Scientist: The target is an ester cyclase from Actinomycetota: MPDPSPTSTPLAPPNDVTNAQLVQWAFDRINAQDVESLRNFFWTADSTVHFPTGTCHGSTEIAAYFDQVFAAVTDFAFEMVSIAESGNDVLAHWHLTGRHVGTFVGIAATGRRIDFDGFDHFVIEDGKVVTNTVRYDQMEFARQIKLLPPDGSIADRALKAAFNAKTRVVSVARRR

The starting antibody Fv, numbered sequentially along its heavy (HC) and light (LC) chains, is: VH: QVQLQESGPGLVKPSQTLSLTCSFSGFSLSTINGVVGWIRQPSGKGLEWLAYINYIDEKIYNPSLKSRLTISKDTSKNQVSLKITSVTAADTAVYFCARLGEYSFAYWGQGTLVTVSS VL: DIQMTQSTSSLSASVGDRVTITCRASKRINKSLAWYQQKPGKAVKLLIYYASTLQSGVPSRFSGSGSGTDYTLTISSLQQEDFATYFCQQNYSLPFTFGQGTKLEIK

This is the structural model for those sequences.
Amino acid sequence: MPDPSPTSTPLAPPNDVTNAQLVQWAFDRINAQDVESLRNFFWTADSTVHFPTGTCHGSTEIAAYFDQVFAAVTDFAFEMVSIAESGNDVLAHWHLTGRHVGTFVGIAATGRRIDFDGFDHFVIEDGKVVTNTVRYDQMEFARQIKLLPPDGSIADRALKAAFNAKTRVVSVARRR
Amino acid sequence: QVQLQESGPGLVKPSQTLSLTCSFSGFSLSTINGVVGWIRQPSGKGLEWLAYINYIDEKIYNPSLKSRLTISKDTSKNQVSLKITSVTAADTAVYFCARLGEYSFAYWGQGTLVTVSS
Amino acid sequence: DIQMTQSTSSLSASVGDRVTITCRASKRINKSLAWYQQKPGKAVKLLIYYASTLQSGVPSRFSGSGSGTDYTLTISSLQQEDFATYFCQQNYSLPFTFGQGTKLEIK
């Protein structure tokens, strides 16, 4: 029996949750690519998210950002590694896997596997995001897609040596 | 002026290996971080994605056909090739190569018909 | 694998008509859907990606919409050159899968 029971109805968070439990619910929605539930129950018109690539203001811009991420990554999988709460502050450590099949962080599709960690800081008031700061190692991503050589490799050391040689030339030119 | 063109044998007997070549211009896999794939279409039917290969020779196959498929590239010739072993009448189709664009396959060849007949 | 279903295999219309073509996914694909145009003897043409974003160089009479499992392609005023076969494709997960196609014919 085919079950076309897609959830077009937004899924509200559970009642009486802590801020950490709310963030866990939100990450479950991200892993399901359920932007609609987040737009209805997690973000507001006044929510601000600071991504490494730029700041999104309000639920519409934030949702559009995630739509672009989901368009760029096939086999998307998002896992909460750990979460900690202090009052209105929630810190979350997550892990992302998938395949890079569309433009992501300004880089055209490579077909490569994506596999990296990141961190979010949330400020939650009355069950809604006030601010959210997202950080992940963009250089780790760049190395995974071969934009940068592996840290400590021969190519990496050659790149750093060329940069250091330029620094010595500038320093010598400035001496009296 | 990205262009792709398929070439193939036209006719193949059952149980033989089907070999296809995609020749392209307007880009090179040695200078562009790109992805080239193969899609086929049986007569009067939908499209079926077969495989892709990227600039660093990573190869991804449709699991339903993986045991019979081999994709490869020759960067110096601007070519991507596909082999399908042990063909049957079900492998009769128009075969397309295509390049992955921003979010989808934006550049396609015109296709080449391959008929498997006894 | 995610099955893509275009329930209408062929559709007759006249120049100037508004035409809607539908596509349903067997699972939620969160707008990870493209529309293609195919004419005999010609390269397949990408029209729309991510459900509603128009590919560069595609006329504005083409538009896409939908979410979850249900998606549509709309041609607002059909032109002579629009008679072709139209396919949807999901890129939510591998393997990439396509609909069976909808052939748009002159009435």
């Amino acid at each position: 029996m085919p079950d076309p029971s897609p959830t077009s109805t937004p899924l509200a968070p559970p009642n009486d949750v802590t801020n950490a439990q709310l963030v866990q619910w939100a990450f479950d929605r991200i892993n399901a690519q359920d932007v609609e539930s987040l737009r209805n129950f997690f973000w507001t018109a006044d929510s601000t998210v600071h991504f490494p690539t730029g700041t999104c203001h309000g639920s519409t811009e934030i949702a559009a950002y995630f739509d672009q991420v989901f368009a760029a990554v096939t086999d998307f999988a998002f896992e909460m590694v750990s979460i900690a709460e202090s009052g209105n502050d929630v810190l979350a450590h997550w892990h992302l896997t998938g395949r890079h099949v569309g433009t992501f962080v300004g880089i055209a599709a490579t077909g490569r596997r994506i596999d990296f960690d990141g961190f979010d800081h949330f400020v939650i008031e009355d069950g809604k995001v006030v601010t959210n700061t997202v950080r992940y190692d963009q250089m780790e991503f760049a190395r995974q897609i071969k934009l940068l050589p592996p840290d400590g490799s021969i190519a990496d050391r050659a790149l750093k040596a060329a940069f250091n040689a330029k620094t010595r030339v500038v320093s010598v030119a400035r001496r009296r | 002026q990205v262009q792709l063109q398929e070439s193939g044998p036209g006719l193949v007997k059952p149980s033989q290996t089907l070999s296809l070549t995609c020749s392209f211009s307007g880009f090179s896999l040695s200078t562009i971080n790109g992805v080239v794939g193969w899609i086929r279409q049986p007569s009067g039917k939908g499209l079926e994605w077969l495989a892709y290969i990227n600039y660093i020779d990573e190869k991804i196959y449709n699991p339903s056909l993986k045991s019979r498929l081999t994709i490869s590239k020759d960067t110096s010739k601007n070519q991507v090739s596909l082999k399908i072993t042990s063909v049957t009448a079900a492998d009769t189709a128009v075969y397309f190569c295509a390049r992955l664009g921003e979010y989808s396959f934006a550049y396609w060849g015109q296709g080449t018909l391959v008929t498997v007949s006894s | 694998d995610i099955q893509m279903t275009q329930s209408t295999s062929s559709l007759s219309a006249s120049v100037g008509d508004r035409v809607t073509i539908t596509c349903r996914a067997s699972k939620r694909i969160n707008k990870s859907l493209a529309w293609y145009q195919q004419k005999p003897g010609k390269a397949v043409k990408l029209l729309i990606y991510y459900a509603s974003t128009l590919q560069s160089g595609v006329p504005s009479r083409f538009s896409g919409s939908g979410s979850g499992t249900d998606y549509t392609l709309t041609i607002s005023s059909l032109q002579q050159e629009d008679f072709a076969t139209y396919f949807c494709q999901q890129n939510y997960s591998l393997p990439f899968t396509f609909g069976q196609g909808t052939k748009l014919e002159i009435k």

Colleague: All structures and outcomes here come from comparing computed predictions, not from measurements.

Scientist: The first variant pairs HC E102N with Y103F. E102 shares a backbone hydrogen bond with target T103, while Y103 rests against target A71, A72, G102 and T103. Could these substitutions weaken the predicted interaction?

Colleague: Yes, they likely weaken it greatly. The antibody has no reliable placement, so its contacts cannot reveal which substitution matters.

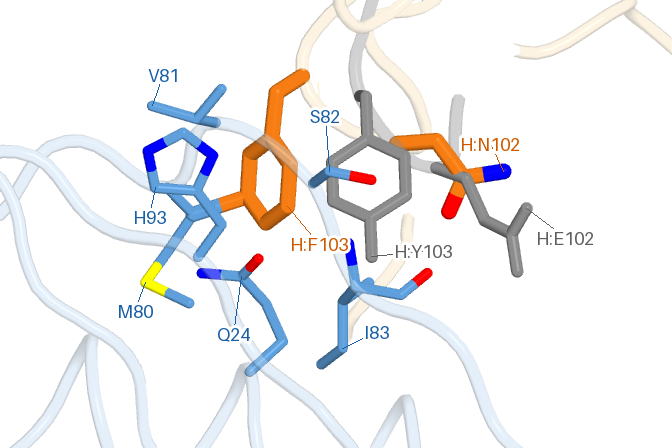
HC E102N and Y103F, with old side chains (gray) overlaid on the new pose (orange), near target M80, S82 and H93 (blue). Only one of the repeated predictions is pictured each time, with dashes for its possible hydrogen bonds; some don't hold up in repeat predictions, and the text doesn't count them.

Scientist: LC Y92 touches target Q33, and its backbone hydrogen-bonds to target T74 and D75. Would you expect LC Y92K with HC E102N to loosen the hold?

Colleague: Yes, the predicted hold loosens sharply, with no dependable pose. Both variants share E102N, which makes it a suspect without isolating it.

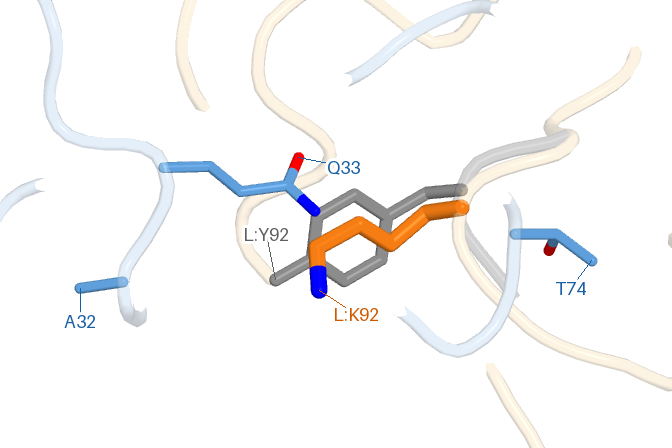
LC Y92K beside target A32, Q33 and T74.

Scientist: HC N54 hydrogen-bonds to the backbone of target T110, and HC I60 lies against target R99. Tell me whether N54Q with I60Q leaves predicted binding better or worse.

Colleague: Far worse, and the pose is uncertain. A longer amide may overshoot the hydrogen bond, or a polar residue may pack poorly along the arginine.

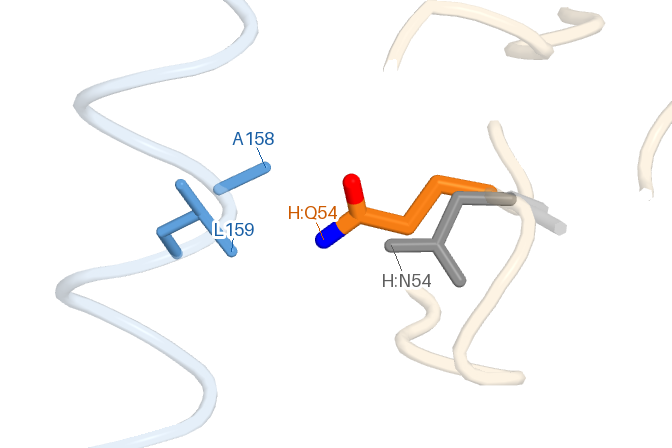
HC N54Q, overlaid on the new pose near target A158 and L159.

Scientist: HC Y55 contacts target T110 and R112 and hydrogen-bonds to the target backbone at I145, as LC R28 does at target Q33. Does HC Y55G with LC R28Y improve complementarity?

Colleague: No, predicted binding worsens, and no clear pose emerges. Glycine removes the ring and tyrosine may not reproduce arginine's bond, so either could contribute.

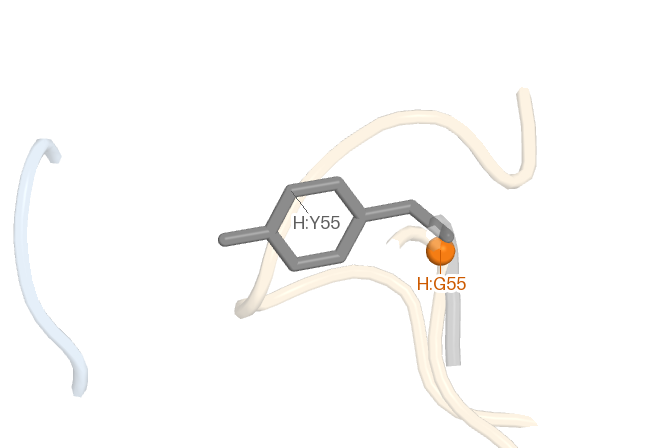
HC Y55G, overlaid on the new pose, with no target residue close enough to draw.

Scientist: Could HC Y103F alone, at the ring touching target A71, A72, G102 and T103, weaken the interaction?

Colleague: Unlikely; predicted binding stays similar, and the start remains the best design so far. Phenylalanine keeps all those contacts except T103. The hydroxyl seems dispensable, which points to HC E102N in the first variant, although E102's backbone bond doesn't explain why.

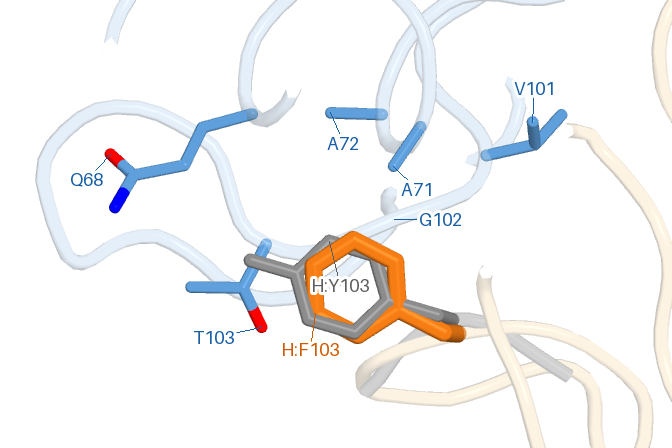
HC Y103F among target A71, A72, G102 and T103.

Scientist: HC G101 only grazes target A109. Would you expect G101I, with HC Y103G removing that same ring, to loosen the hold?

Colleague: Yes, the modelled hold is far looser, without a trustworthy pose. Isoleucine may crowd the CDR-H3 loop, or the new glycine may make it too flexible.

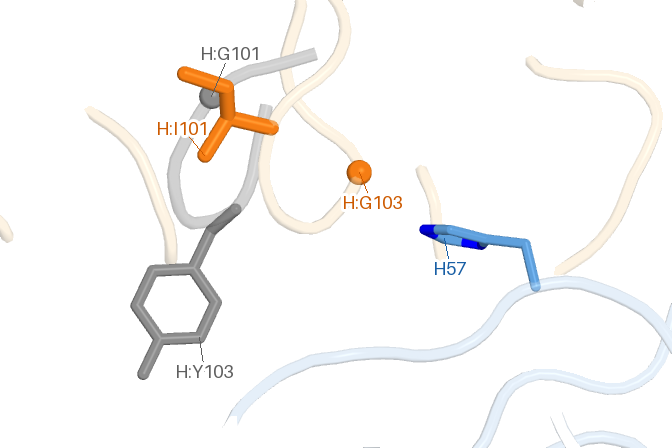
HC G101I and Y103G, overlaid on the new pose near target H57.

Scientist: HC N33 brushes target A109 and T110. Is binding predicted to be better or worse with N33G plus HC Y103V, which replaces the ring beside target A71?

Colleague: Better, so both carry forward. G33 still makes only slight contact, and V103 has no consistent partner. Elsewhere, HC I32 gains packing against target K146 and LC N30 hydrogen-bonds to the backbone of target A32, while LC K31 loses its salt bridge to target D67. Smaller side chains may let the loops resettle, though neither substitution earns separate credit.

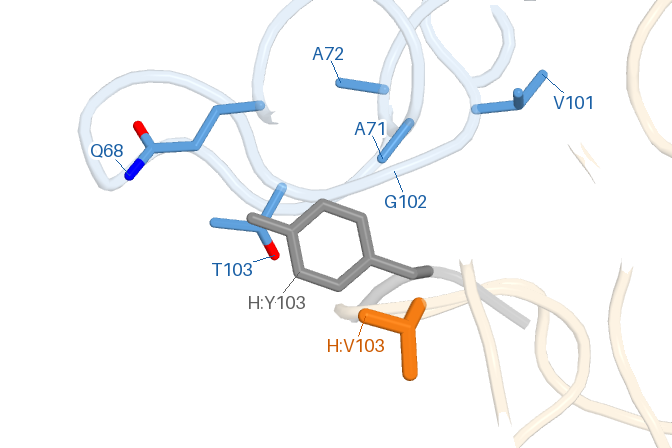
HC Y103V with target A71, A72, V101 and G102.

Scientist: Next come HC Y55F and LC N30L. Y55 lies against target T110, R112 and I145, bonding to the I145 backbone; N30 has that A32 bond and touches target Q33. Does the pair improve complementarity?

Colleague: No, computed binding worsens greatly, and the placement is unreliable. Each substitution removes a hydrogen-bonding group, so either loss could leave the target backbone without a partner.

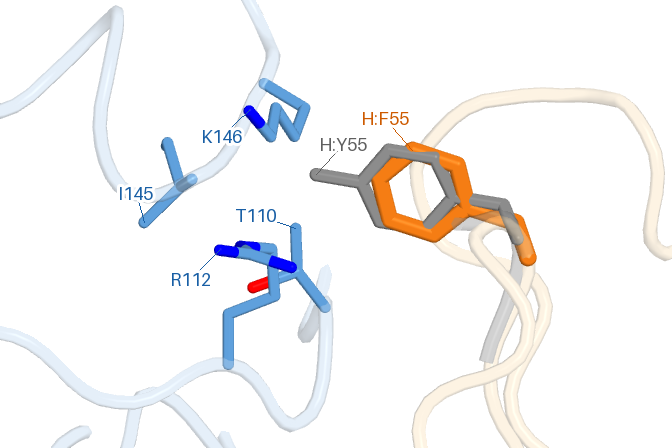
HC Y55F beside target T110, R112, I145 and K146.

Scientist: HC G33 skims target A109 and T110, and HC E58 forms salt bridges with target R99 and R112. Could G33I with E58R weaken the interaction?

Colleague: Yes, it is predicted to be much weaker, with no settled pose. An arginine facing two arginines probably causes repulsion, and bulk at HC 33 may also interfere.

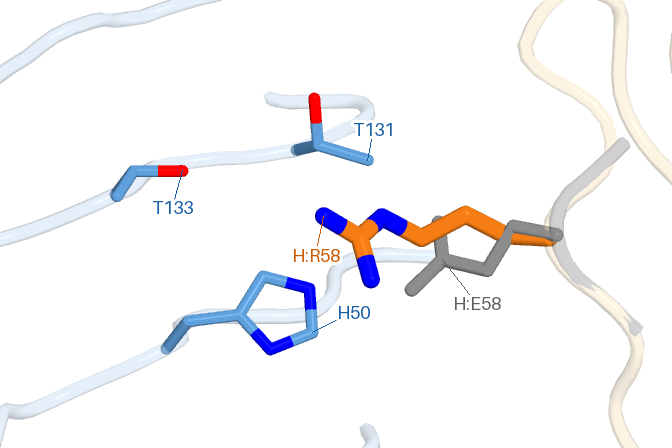
HC E58R, overlaid on the new pose near target H50, T131 and T133.

Scientist: HC V35 sits against target T110. Would you expect V35Y to loosen the hold?

Colleague: Yes, severely, according to the prediction. No convincing pose remains, perhaps because the ring cannot fit where valine does.

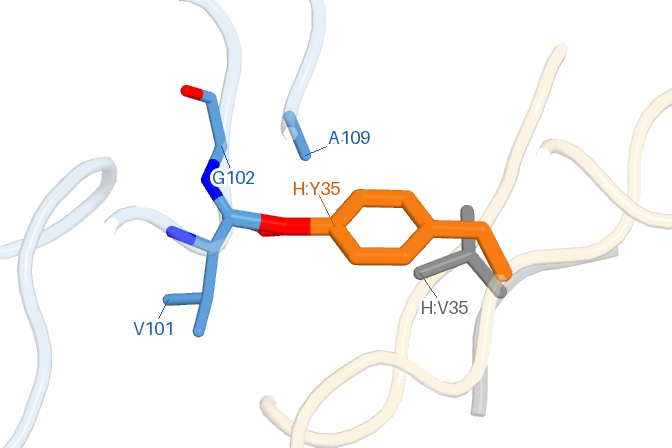
HC V35Y, overlaid on the new pose near target V101, G102 and A109.

Scientist: HC I32 contacts target K146 and L147, while LC Y92 still engages target Q33, T74 and D75. Tell me whether HC I32L with LC Y92E binds better or worse than the best design so far.

Colleague: Predicted binding is far worse, with the pose unresolved. Leucine's different branching might disturb packing, or glutamate might be repelled by target D75.

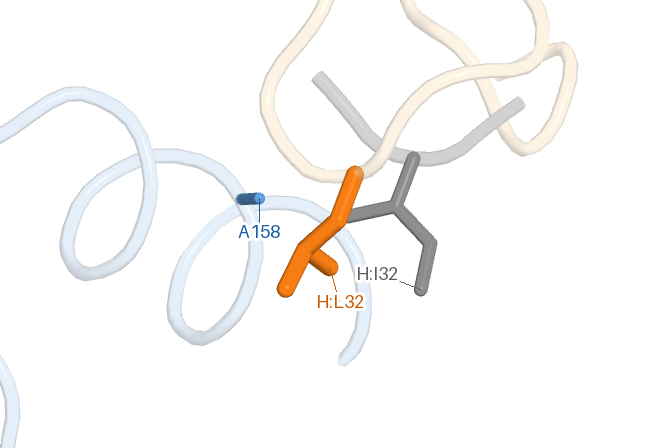
HC I32L, overlaid on the new pose near target A158.

Scientist: HC V35 touches target T110, and HC V103 lacks a regular partner. Does V35I with V103A improve complementarity?

Colleague: Yes, predicted binding improves, and both are kept. I35 reaches target A109 as well as T110, while A103 nestles against target V101 and shares a backbone hydrogen bond with it. HC G33 gains a similar bond with target A109, HC I32 trades target K146 for A108, and HC E102 bonds to target T103 through its side chain instead of its backbone. Together, the substitutions plausibly fill a gap and let the backbones approach.

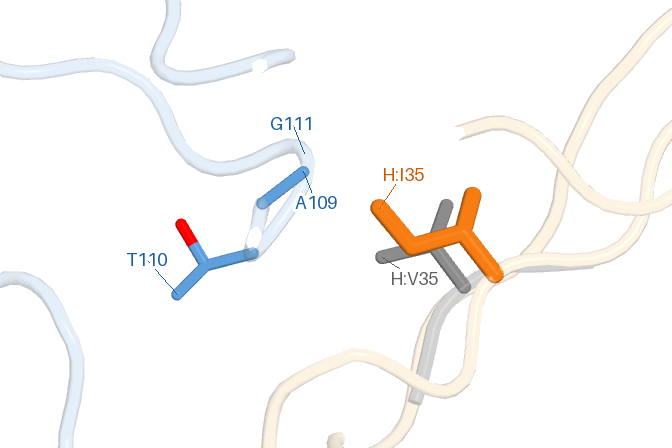
HC V35I beside target A109, T110 and G111.

Scientist: LC N91 hydrogen-bonds to target T74 through its backbone. Could N91S weaken the interaction?

Colleague: Unlikely; it is predicted to strengthen it, giving the best design so far. Serine makes the same bond, so the contacts don't explain the gain.

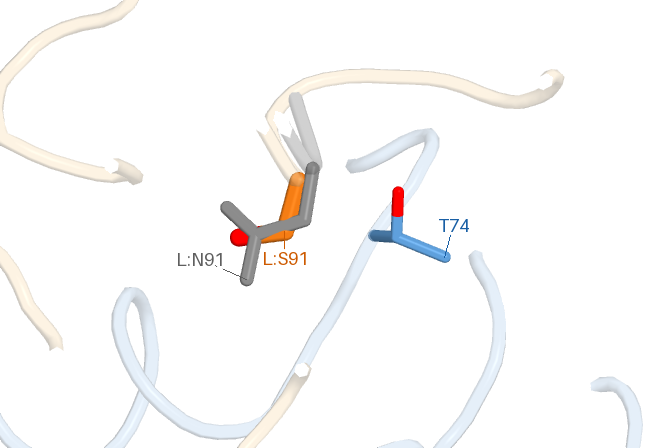
LC N91S beside target T74.

Scientist: HC G101 lightly touches target V101 and A109. Would you expect G101V to loosen the hold?

Colleague: Yes, the modelled hold loosens. The valine merely grazes target V101, and HC E102 loses its backbone bond to that residue. Target D67 loses its hydrogen bond with LC Y50 and its restored salt bridge with LC K31. Branching may distort the loop and shift both chains.

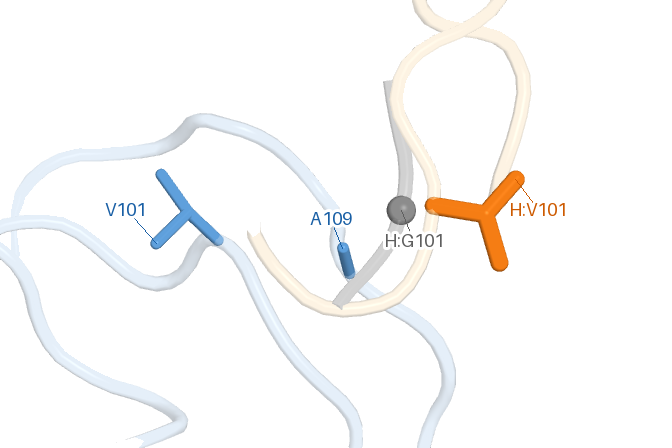
HC G101V with target V101 and A109.

Scientist: HC I35 rests on target A109 and T110, and LC Y92 meets target Q33, T74 and D75. Does HC I35A with LC Y92K leave predicted binding better or worse?

Colleague: Far worse. K92 keeps tyrosine's contacts and LC N30 gains a hydrogen bond to target D67, but A35 hardly reaches target T110. HC I32 loses target A108 and T110, and HC G33 loses its bond to target A109. The losses cluster near I35A, suggesting a packing gap, though Y92K may contribute.

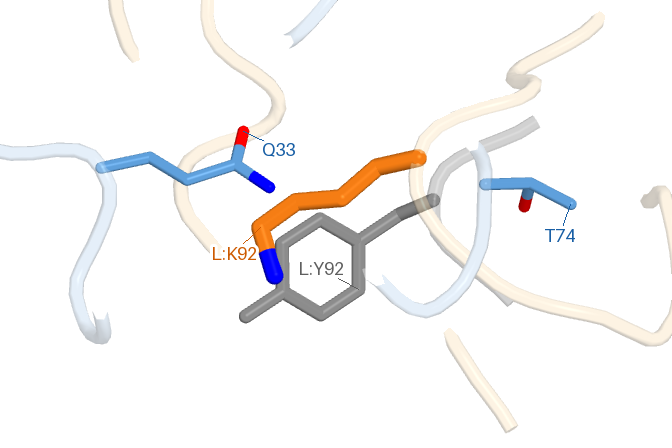
LC Y92K beside target Q33 and T74.

Scientist: Which design ranks best overall?

Colleague: The one carrying HC N33G, V35I and Y103A with LC N91S, predicted to bind far better than the start: VH: QVQLQESGPGLVKPSQTLSLTCSFSGFSLSTIGGIVGWIRQPSGKGLEWLAYINYIDEKIYNPSLKSRLTISKDTSKNQVSLKITSVTAADTAVYFCARLGEASFAYWGQGTLVTVSS VL: DIQMTQSTSSLSASVGDRVTITCRASKRINKSLAWYQQKPGKAVKLLIYYASTLQSGVPSRFSGSGSGTDYTLTISSLQQEDFATYFCQQSYSLPFTFGQGTKLEIK

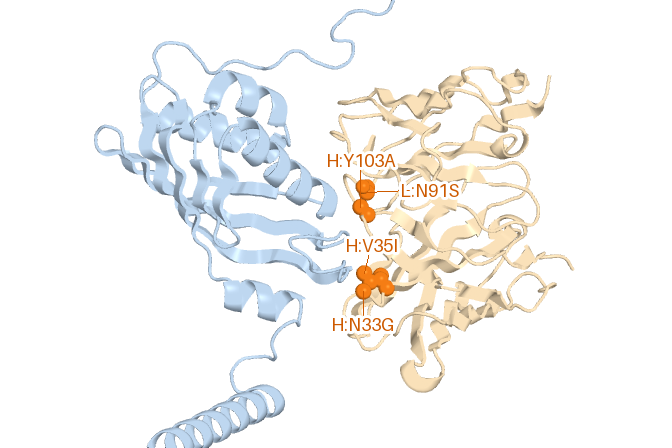
The final complex, with the target pale blue, the binder pale orange and side chains differing from the start as orange spheres.

Scientist: What does this target want from a binder?

Colleague: The predictions favor close packing and hydrogen bonds along its loops. Target A108 through G111 meets HC I32, G33, I35, Y52 and N54, with a medium, branched hydrophobic side chain preferred at 35. Target R99 and R112 suit acidic HC E58, flanked by HC Y55, I56 and I60. Near target V101 and T103, the favored arrangement is small HC G101 and A103 around E102. LC S91 through L94 offer their backbone to target T74 and D75, with serine preferred to asparagine at 91, while LC K31 and Y50 complement target D67.

The predictions argue most directly against tyrosine at HC 35 and valine at HC 101. Paired substitutions also caution against alanine at HC 35, positive charge at HC 58, replacing HC E102, charging LC 92, and stripping hydrogen-bonding groups from HC Y55 and LC N30.